# A minibinder for an HPr-rel-A system PqqD family peptide chaperone

The surface that the binder covers is made of several β-strands and the helices beside them, with aliphatic and aromatic side chains set among polar ones. It belongs to an HPr-rel-A system PqqD family peptide chaperone from Chromatiales, and the sequence here may be a single domain of that protein.

Target sequence: MNSGTHRWSVLPDTVLHWYCADDETLVYYEQAGTTHLLTATSAEALRFLEYNEANIGELVAVVSQTLTLDVDGDDEFFFLMEALVEQLQKLGLIEACAH

Starting minibinder, 81 residues: NESEEEEELLEFRENYPFEVFVIPHSPVFEALGGNEEALKELLKIMRKKARELEEAVSEGSKKKMKEIMEELREELEELIQ

All structures and outcomes below are model predictions, untested by experiment. Each mutant is made from the incumbent, the best design so far, and compared with it. Replacements are always in the binder. The starting design is the first incumbent, and it has no reliably modelled position on the target.

## F18W/L42Q

The F18W/L42Q mutant, modelled with the target, is seemingly a weaker binder. F18W enlarges an aromatic side chain in a binder loop, and L42Q puts a polar amide in place of a leucine in the third helix. Neither design docks convincingly, so there are no contacts to explain the decline. The starting design stays.

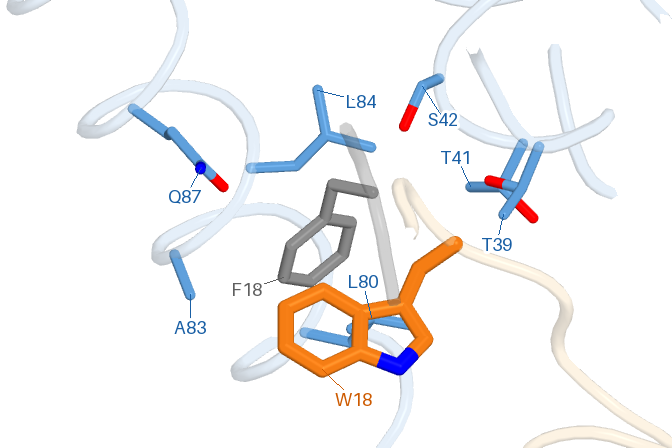
F18W near target Thr39, Leu80, Ala83 and Leu84, with the old side chain in gray, the new one in orange and target residues in blue. These views use one predicted model apiece and draw its polar contacts as dashes; a bond that most other predictions lack is treated as absent in the text.

## I23T/S26Q/L43M/M46V

Next is I23T/S26Q/L43M/M46V, and predicted affinity worsens. The binder's first strand gains a hydroxyl at position 23, the following loop gains a longer polar side chain, and two hydrophobic residues of the third helix change shape. The binder's placement remains uncertain, no single replacement can be blamed, and all are dropped.

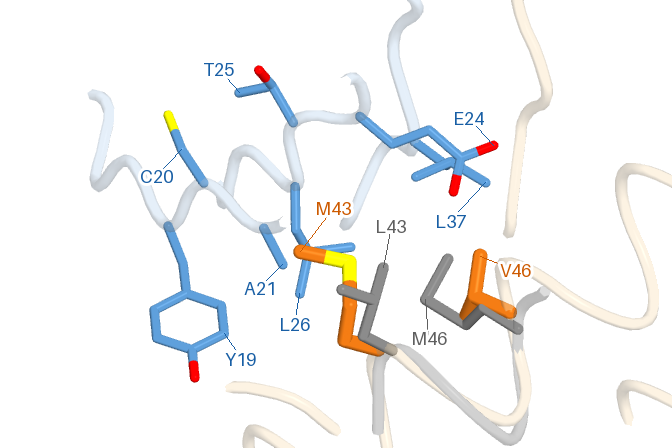
L43M and M46V with target Tyr19, Ala21, Glu24, Leu26 and Leu37.

## F21D/F29L

When F21D/F29L is introduced into the incumbent, predicted binding declines. The binder gives up aromatic rings in its first strand and second helix. Aspartate is generally a poor strand former, which may contribute, but there is still no trustworthy complex to inspect. The incumbent is unchanged.

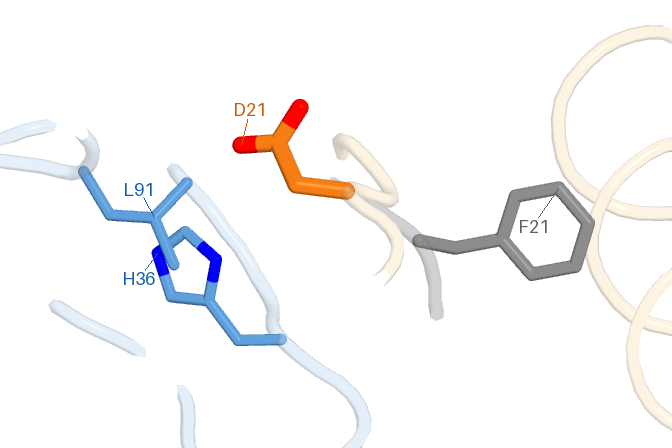
F21D with target His36 and Leu91.

## V20M/V22G

Predicted binding with V20M/V22G holds about level. Two valines of the binder's first strand give way to a flexible methionine and a glycine. A tie between designs that both lack a settled pose says little about either position, and the starting design is retained.

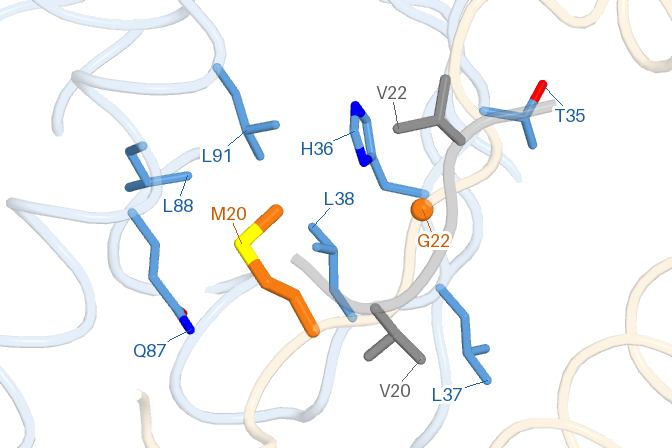
V20M and V22G near target His36, Leu38 and Leu91, with the old binder laid onto the new pose.

## V22T

The V22T mutant, modelled in complex, appears to be a stronger binder. The binder now has a well-defined pose, in which its Thr22 rests against target Thr34, His36 and Leu91 and hydrogen bonds to His36. Its first strand pairs with a target strand, through backbone hydrogen bonds from binder Phe21 to target Leu37 and from binder Ile23 to target Thr35.

Threonine keeps the branched, strand-friendly shape of valine while exchanging a methyl for a hydroxyl. That seems to suit a partly polar site, and the bond to the histidine may help fix the register of the strands. V22T becomes the incumbent.

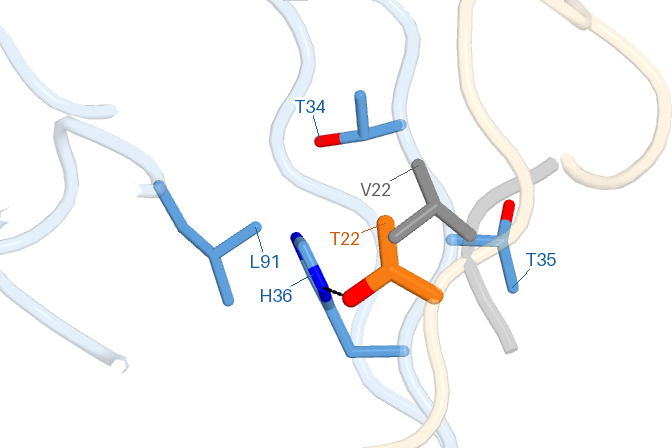
V22T with target Thr34, Thr35, His36 and Leu91.

## F21L/I23V

For F21L/I23V, computed affinity falls. Both binder positions keep their backbone bonds to the target strand, but Val23, a carbon shorter than isoleucine, no longer packs against target Thr35. Binder Glu36 and Leu43 also lose contact with target Tyr19. Smaller strand side chains may let the third helix shift, although the two replacements cannot be separated here. Neither is kept.

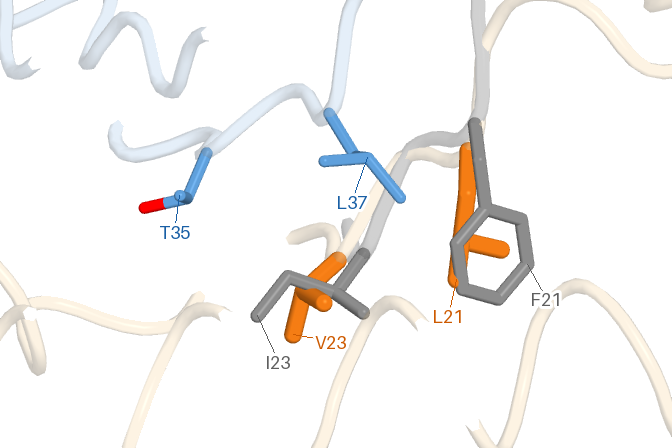
I23V and F21L with target Thr35 and Leu37.

## F21Q

Introducing F21Q into the incumbent weakens predicted binding. The backbone bond to target Leu37 survives, while binder Met46 loses its packing on target Thr35. Since Phe21 engages the target through its backbone, the ring may matter indirectly, perhaps by supporting the binder's own fold around the third helix. Phenylalanine stays.

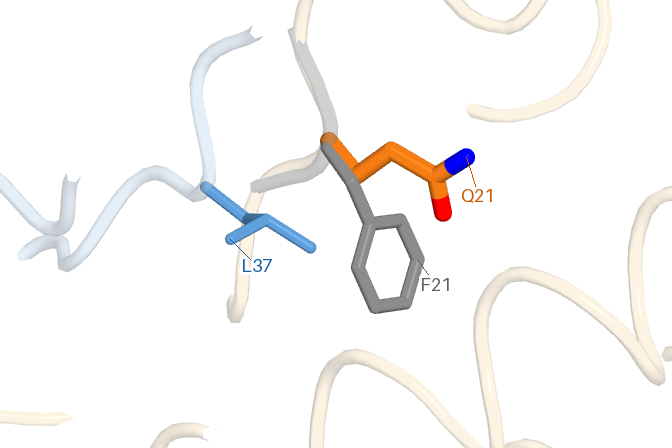
F21Q beside target Leu37.

## F21I

Modelled binding with F21I worsens. Where binder Phe21 pairs with target Leu37, the mutant has no dependable pose at all. Isoleucine is hydrophobic and favors strands, so those properties alone are evidently not enough, and the size or flat shape of the ring may be what counts. V22T remains the incumbent.

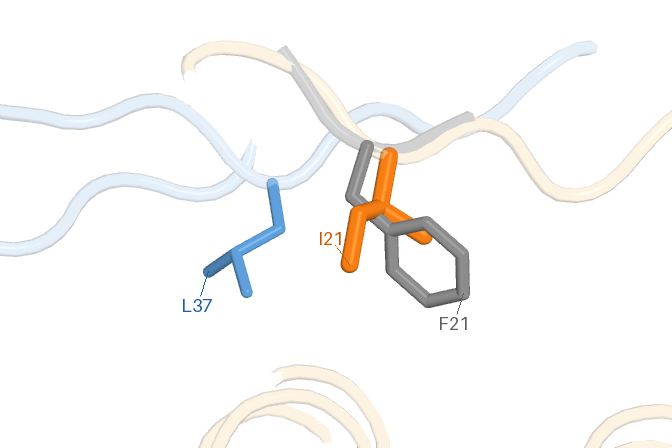
F21I beside target Leu37.

## T22G/I23V/S26G/E30R

The T22G/I23V/S26G/E30R mutant is, by prediction, a far weaker binder. It no longer settles on the target. In the incumbent, binder Thr22 bonds to target His36, Ile23 pairs with target Thr35, Ser26 makes a backbone bond to target Gly33, and Glu30 lies against target Tyr28.

Removing the threonine that established the pose is a plausible cause. The new glycines could also loosen the strand and loop, and E30R reverses a charge, so the blame cannot be assigned. The mutant is discarded.

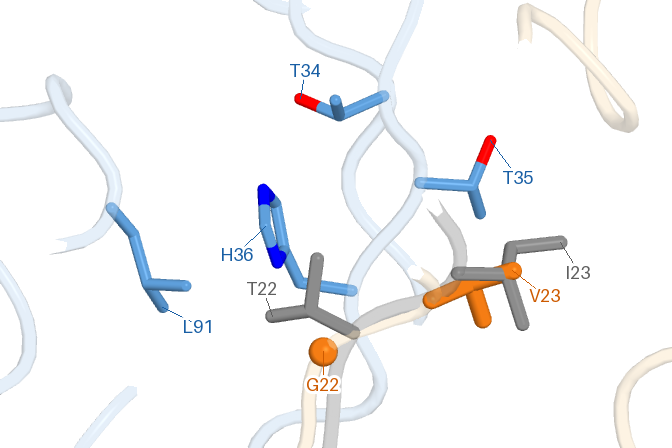
T22G and I23V with target Thr34, Thr35, His36 and Leu91.

## F12V/V20I

With F12V/V20I, expected affinity improves. Binder Val20 touches target His36, Leu38 and Leu91, and Ile20 keeps these while also reaching target Leu84 and Leu88. In the binder's first helix, Phe12 lies against target Gln87, whereas Val12 has no lasting contact.

The likeliest reading is that isoleucine's extra carbon fills more of the leucine-lined pocket between the target's strand and helix, though V20I is not tested alone. Both replacements pass into the incumbent.

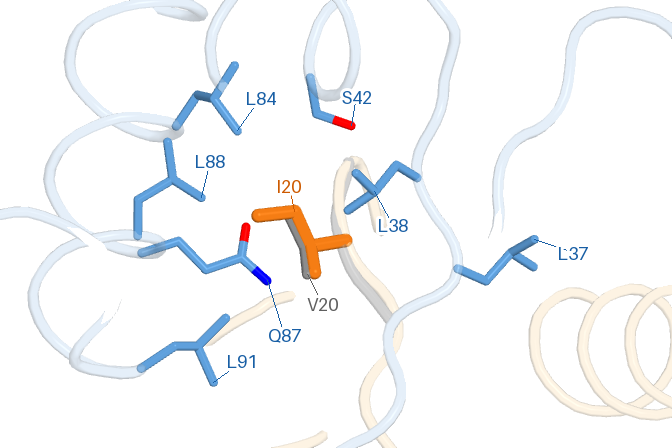
V20I among target Leu38, Leu84, Leu88 and Leu91.

## Y16H/F29W

When Y16H/F29W enters the incumbent, predicted binding improves. Binder loop position 16 makes no persistent target contact with either side chain. In the second helix, Trp29 keeps the contacts of Phe29 with target His17, Tyr28 and Thr35, and trades target Tyr19 for Leu26. The broader indole may cover this largely aromatic face of the sheet better, but an indirect effect of His16 is also possible. Both are carried forward.

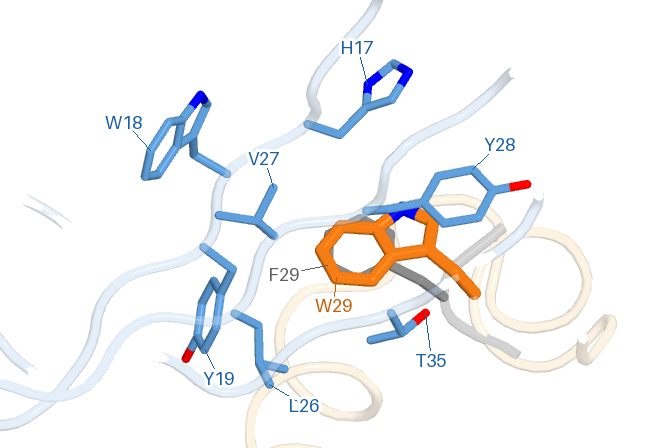
F29W with target His17, Tyr19, Leu26, Tyr28 and Thr35.

## S26G/A50W

Computed binding with S26G/A50W worsens. In the binder's third helix, Ala50 only grazes target Leu37, while Trp50 packs against target Leu37 and Thr39. However, Gly26 loses the backbone bond that binder Ser26 makes to target Gly33, and binder Leu43 loses contact with target Glu24. A more flexible loop may cost more than the tryptophan adds, though the pair does not isolate either effect. The incumbent stands.

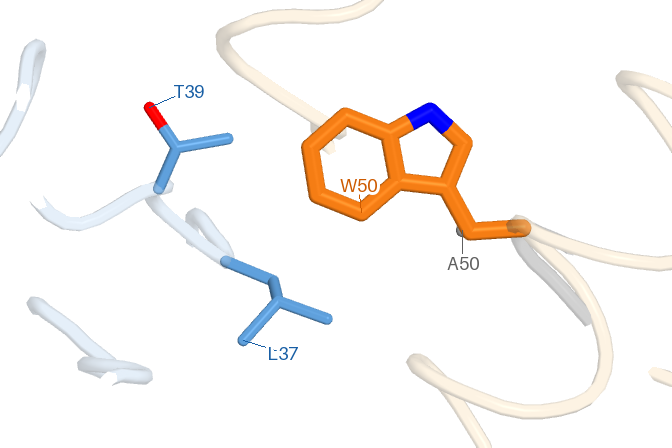
A50W with target Leu37 and Thr39.

## E19S

The E19S mutant, modelled against the target, looks like a weaker binder. Binder Glu19, in the loop leading into the first strand, hydrogen bonds to target Thr39 through both backbone and side chain. It also bonds to target Ser42 through its backbone and packs on target Thr39 and Leu80. Ser19 keeps only the backbone bond to Thr39.

Binder Pro17 picks up the contact with target Leu80, but binder Ile20 loses target His36. Serine is probably a poor substitute for a carboxylate in holding this end of the strand, and it is not adopted.

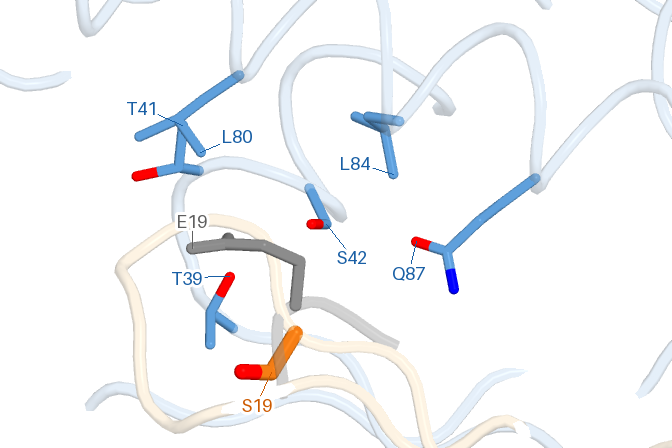
E19S with target Thr39, Ser42 and Leu80.

## I20L

For I20L, predicted affinity drops. Binder Leu20 still touches target Leu38 and Leu91 but gives up His36, Leu84 and Leu88, and binder Leu43 slips off target Glu24. Leucine and isoleucine are isomers, so the pocket appears to select for shape, with branching at the β-carbon fitting better. Isoleucine is retained.

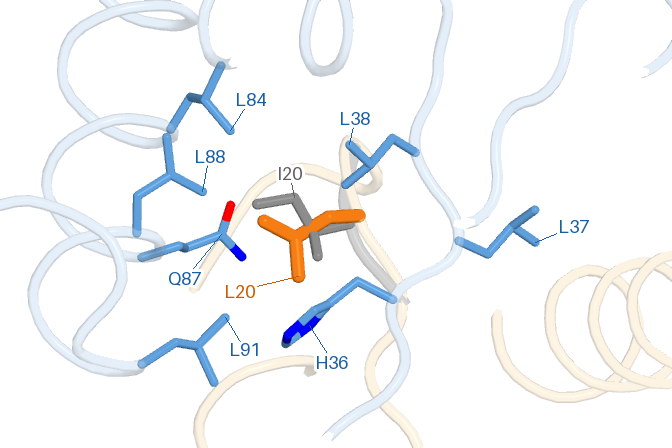
I20L with target His36, Leu38, Leu84, Leu88 and Leu91.

## F18L/F21Y/E30S/K40S

Putting F18L/F21Y/E30S/K40S into the incumbent makes predicted binding decline sharply. Binder Ser30 loses the glutamate's hydrogen bond and packing with target Tyr28, and binder Ser40 hardly reaches target Tyr19, against which the lysine lies. Binder position 18 only brushes target Thr39, before and after.

There are gains too, as binder Tyr21 adds packing on target Leu37 and binder Trp29 touches target Tyr19. The short serines may leave the target's tyrosines poorly covered, but a penalty from Leu18 or the new hydroxyl of Tyr21 cannot be excluded. None of these replacements is kept.

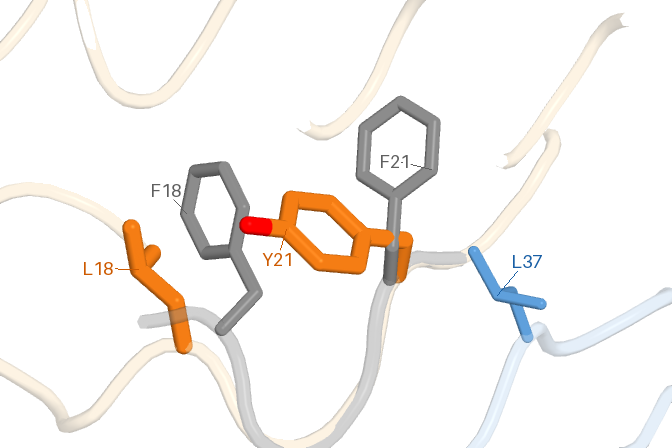
F21Y and F18L, with target Leu37.

## E19D/L43I/A50W/K66R

Predicted binding with E19D/L43I/A50W/K66R improves. Binder Asp19 gives up the glutamate's packing on target Thr39 and Leu80 but preserves its hydrogen bonds to Thr39 and Ser42. Set beside E19S, this suggests that the carboxylate matters more than side-chain length.

Binder Ile43 keeps the leucine's contacts with target Tyr19, Glu24 and Leu26 and adds Leu37. Trp50 again covers target Leu37 and Thr39, this time with binder Ser26 in place. Position 66, in the fourth helix, has no stable target contact as lysine or arginine.

Elsewhere, binder His16 now meets target Glu86 and Gln87, and binder Ile20 reaches target Ser42, while binder Arg47 loses packing on target Glu24. The gain belongs to the set as a whole, and all four replacements are kept.

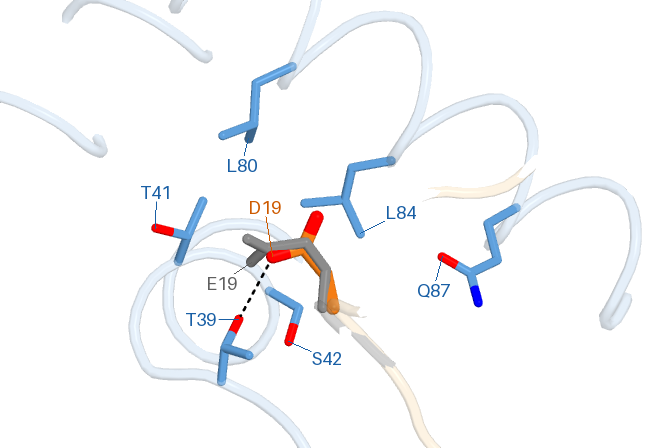
E19D with target Thr39, Ser42 and Leu80.

## The best design

The overall best design carries F12V/Y16H/E19D/V20I/V22T/F29W/L43I/A50W/K66R. It is predicted to bind far better than the start, and its interface is modelled with confidence.

Final sequence: NESEEEEELLEVRENHPFDIFTIPHSPVWEALGGNEEALKELIKIMRKKWRELEEAVSEGSKKKMREIMEELREELEELIQ

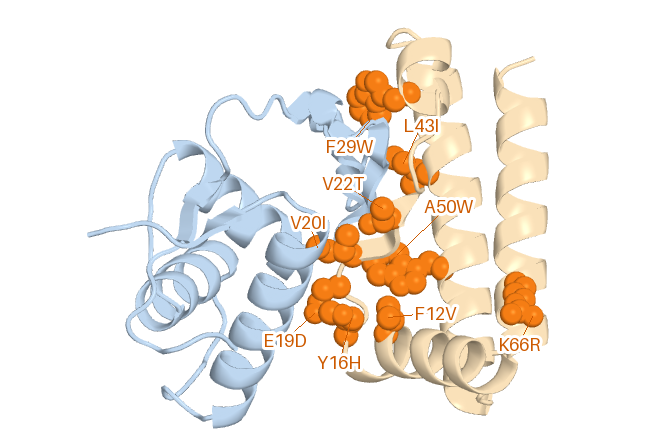
The whole final complex, with the target in pale blue, the binder in pale orange and the side chains that differ from the start as orange spheres.

## What this target wants from a binder

The predictions favor a binder that pairs a strand with target Thr35 to Thr39 and continues the backbone bonding to target Gly33. Along that stretch, they favor a carboxylate at binder position 19 for target Thr39, isoleucine at 20 for the leucine pocket, and threonine at 22 for target His36. Phenylalanine at 21, isoleucine at 23 and serine at 26 are best left in place.

The favored design also covers the face of the target's sheet with its helices. Binder Trp29 and Glu30 meet target Tyr28, and binder Lys40 lies on target Tyr19. Hydrophobic binder Ile43, Met46 and Trp50 surround target Leu37, and binder Arg47 forms a salt bridge with target Glu24. Support for these helix residues comes from modelled contacts and combined replacements.

The clearest things to avoid, each predicted to weaken binding on its own, are serine at binder position 19, leucine at 20, and glutamine or isoleucine at 21. Glycine at 22 or 26 and serine at 30 or 40 are also suspect, though they appear only in combinations.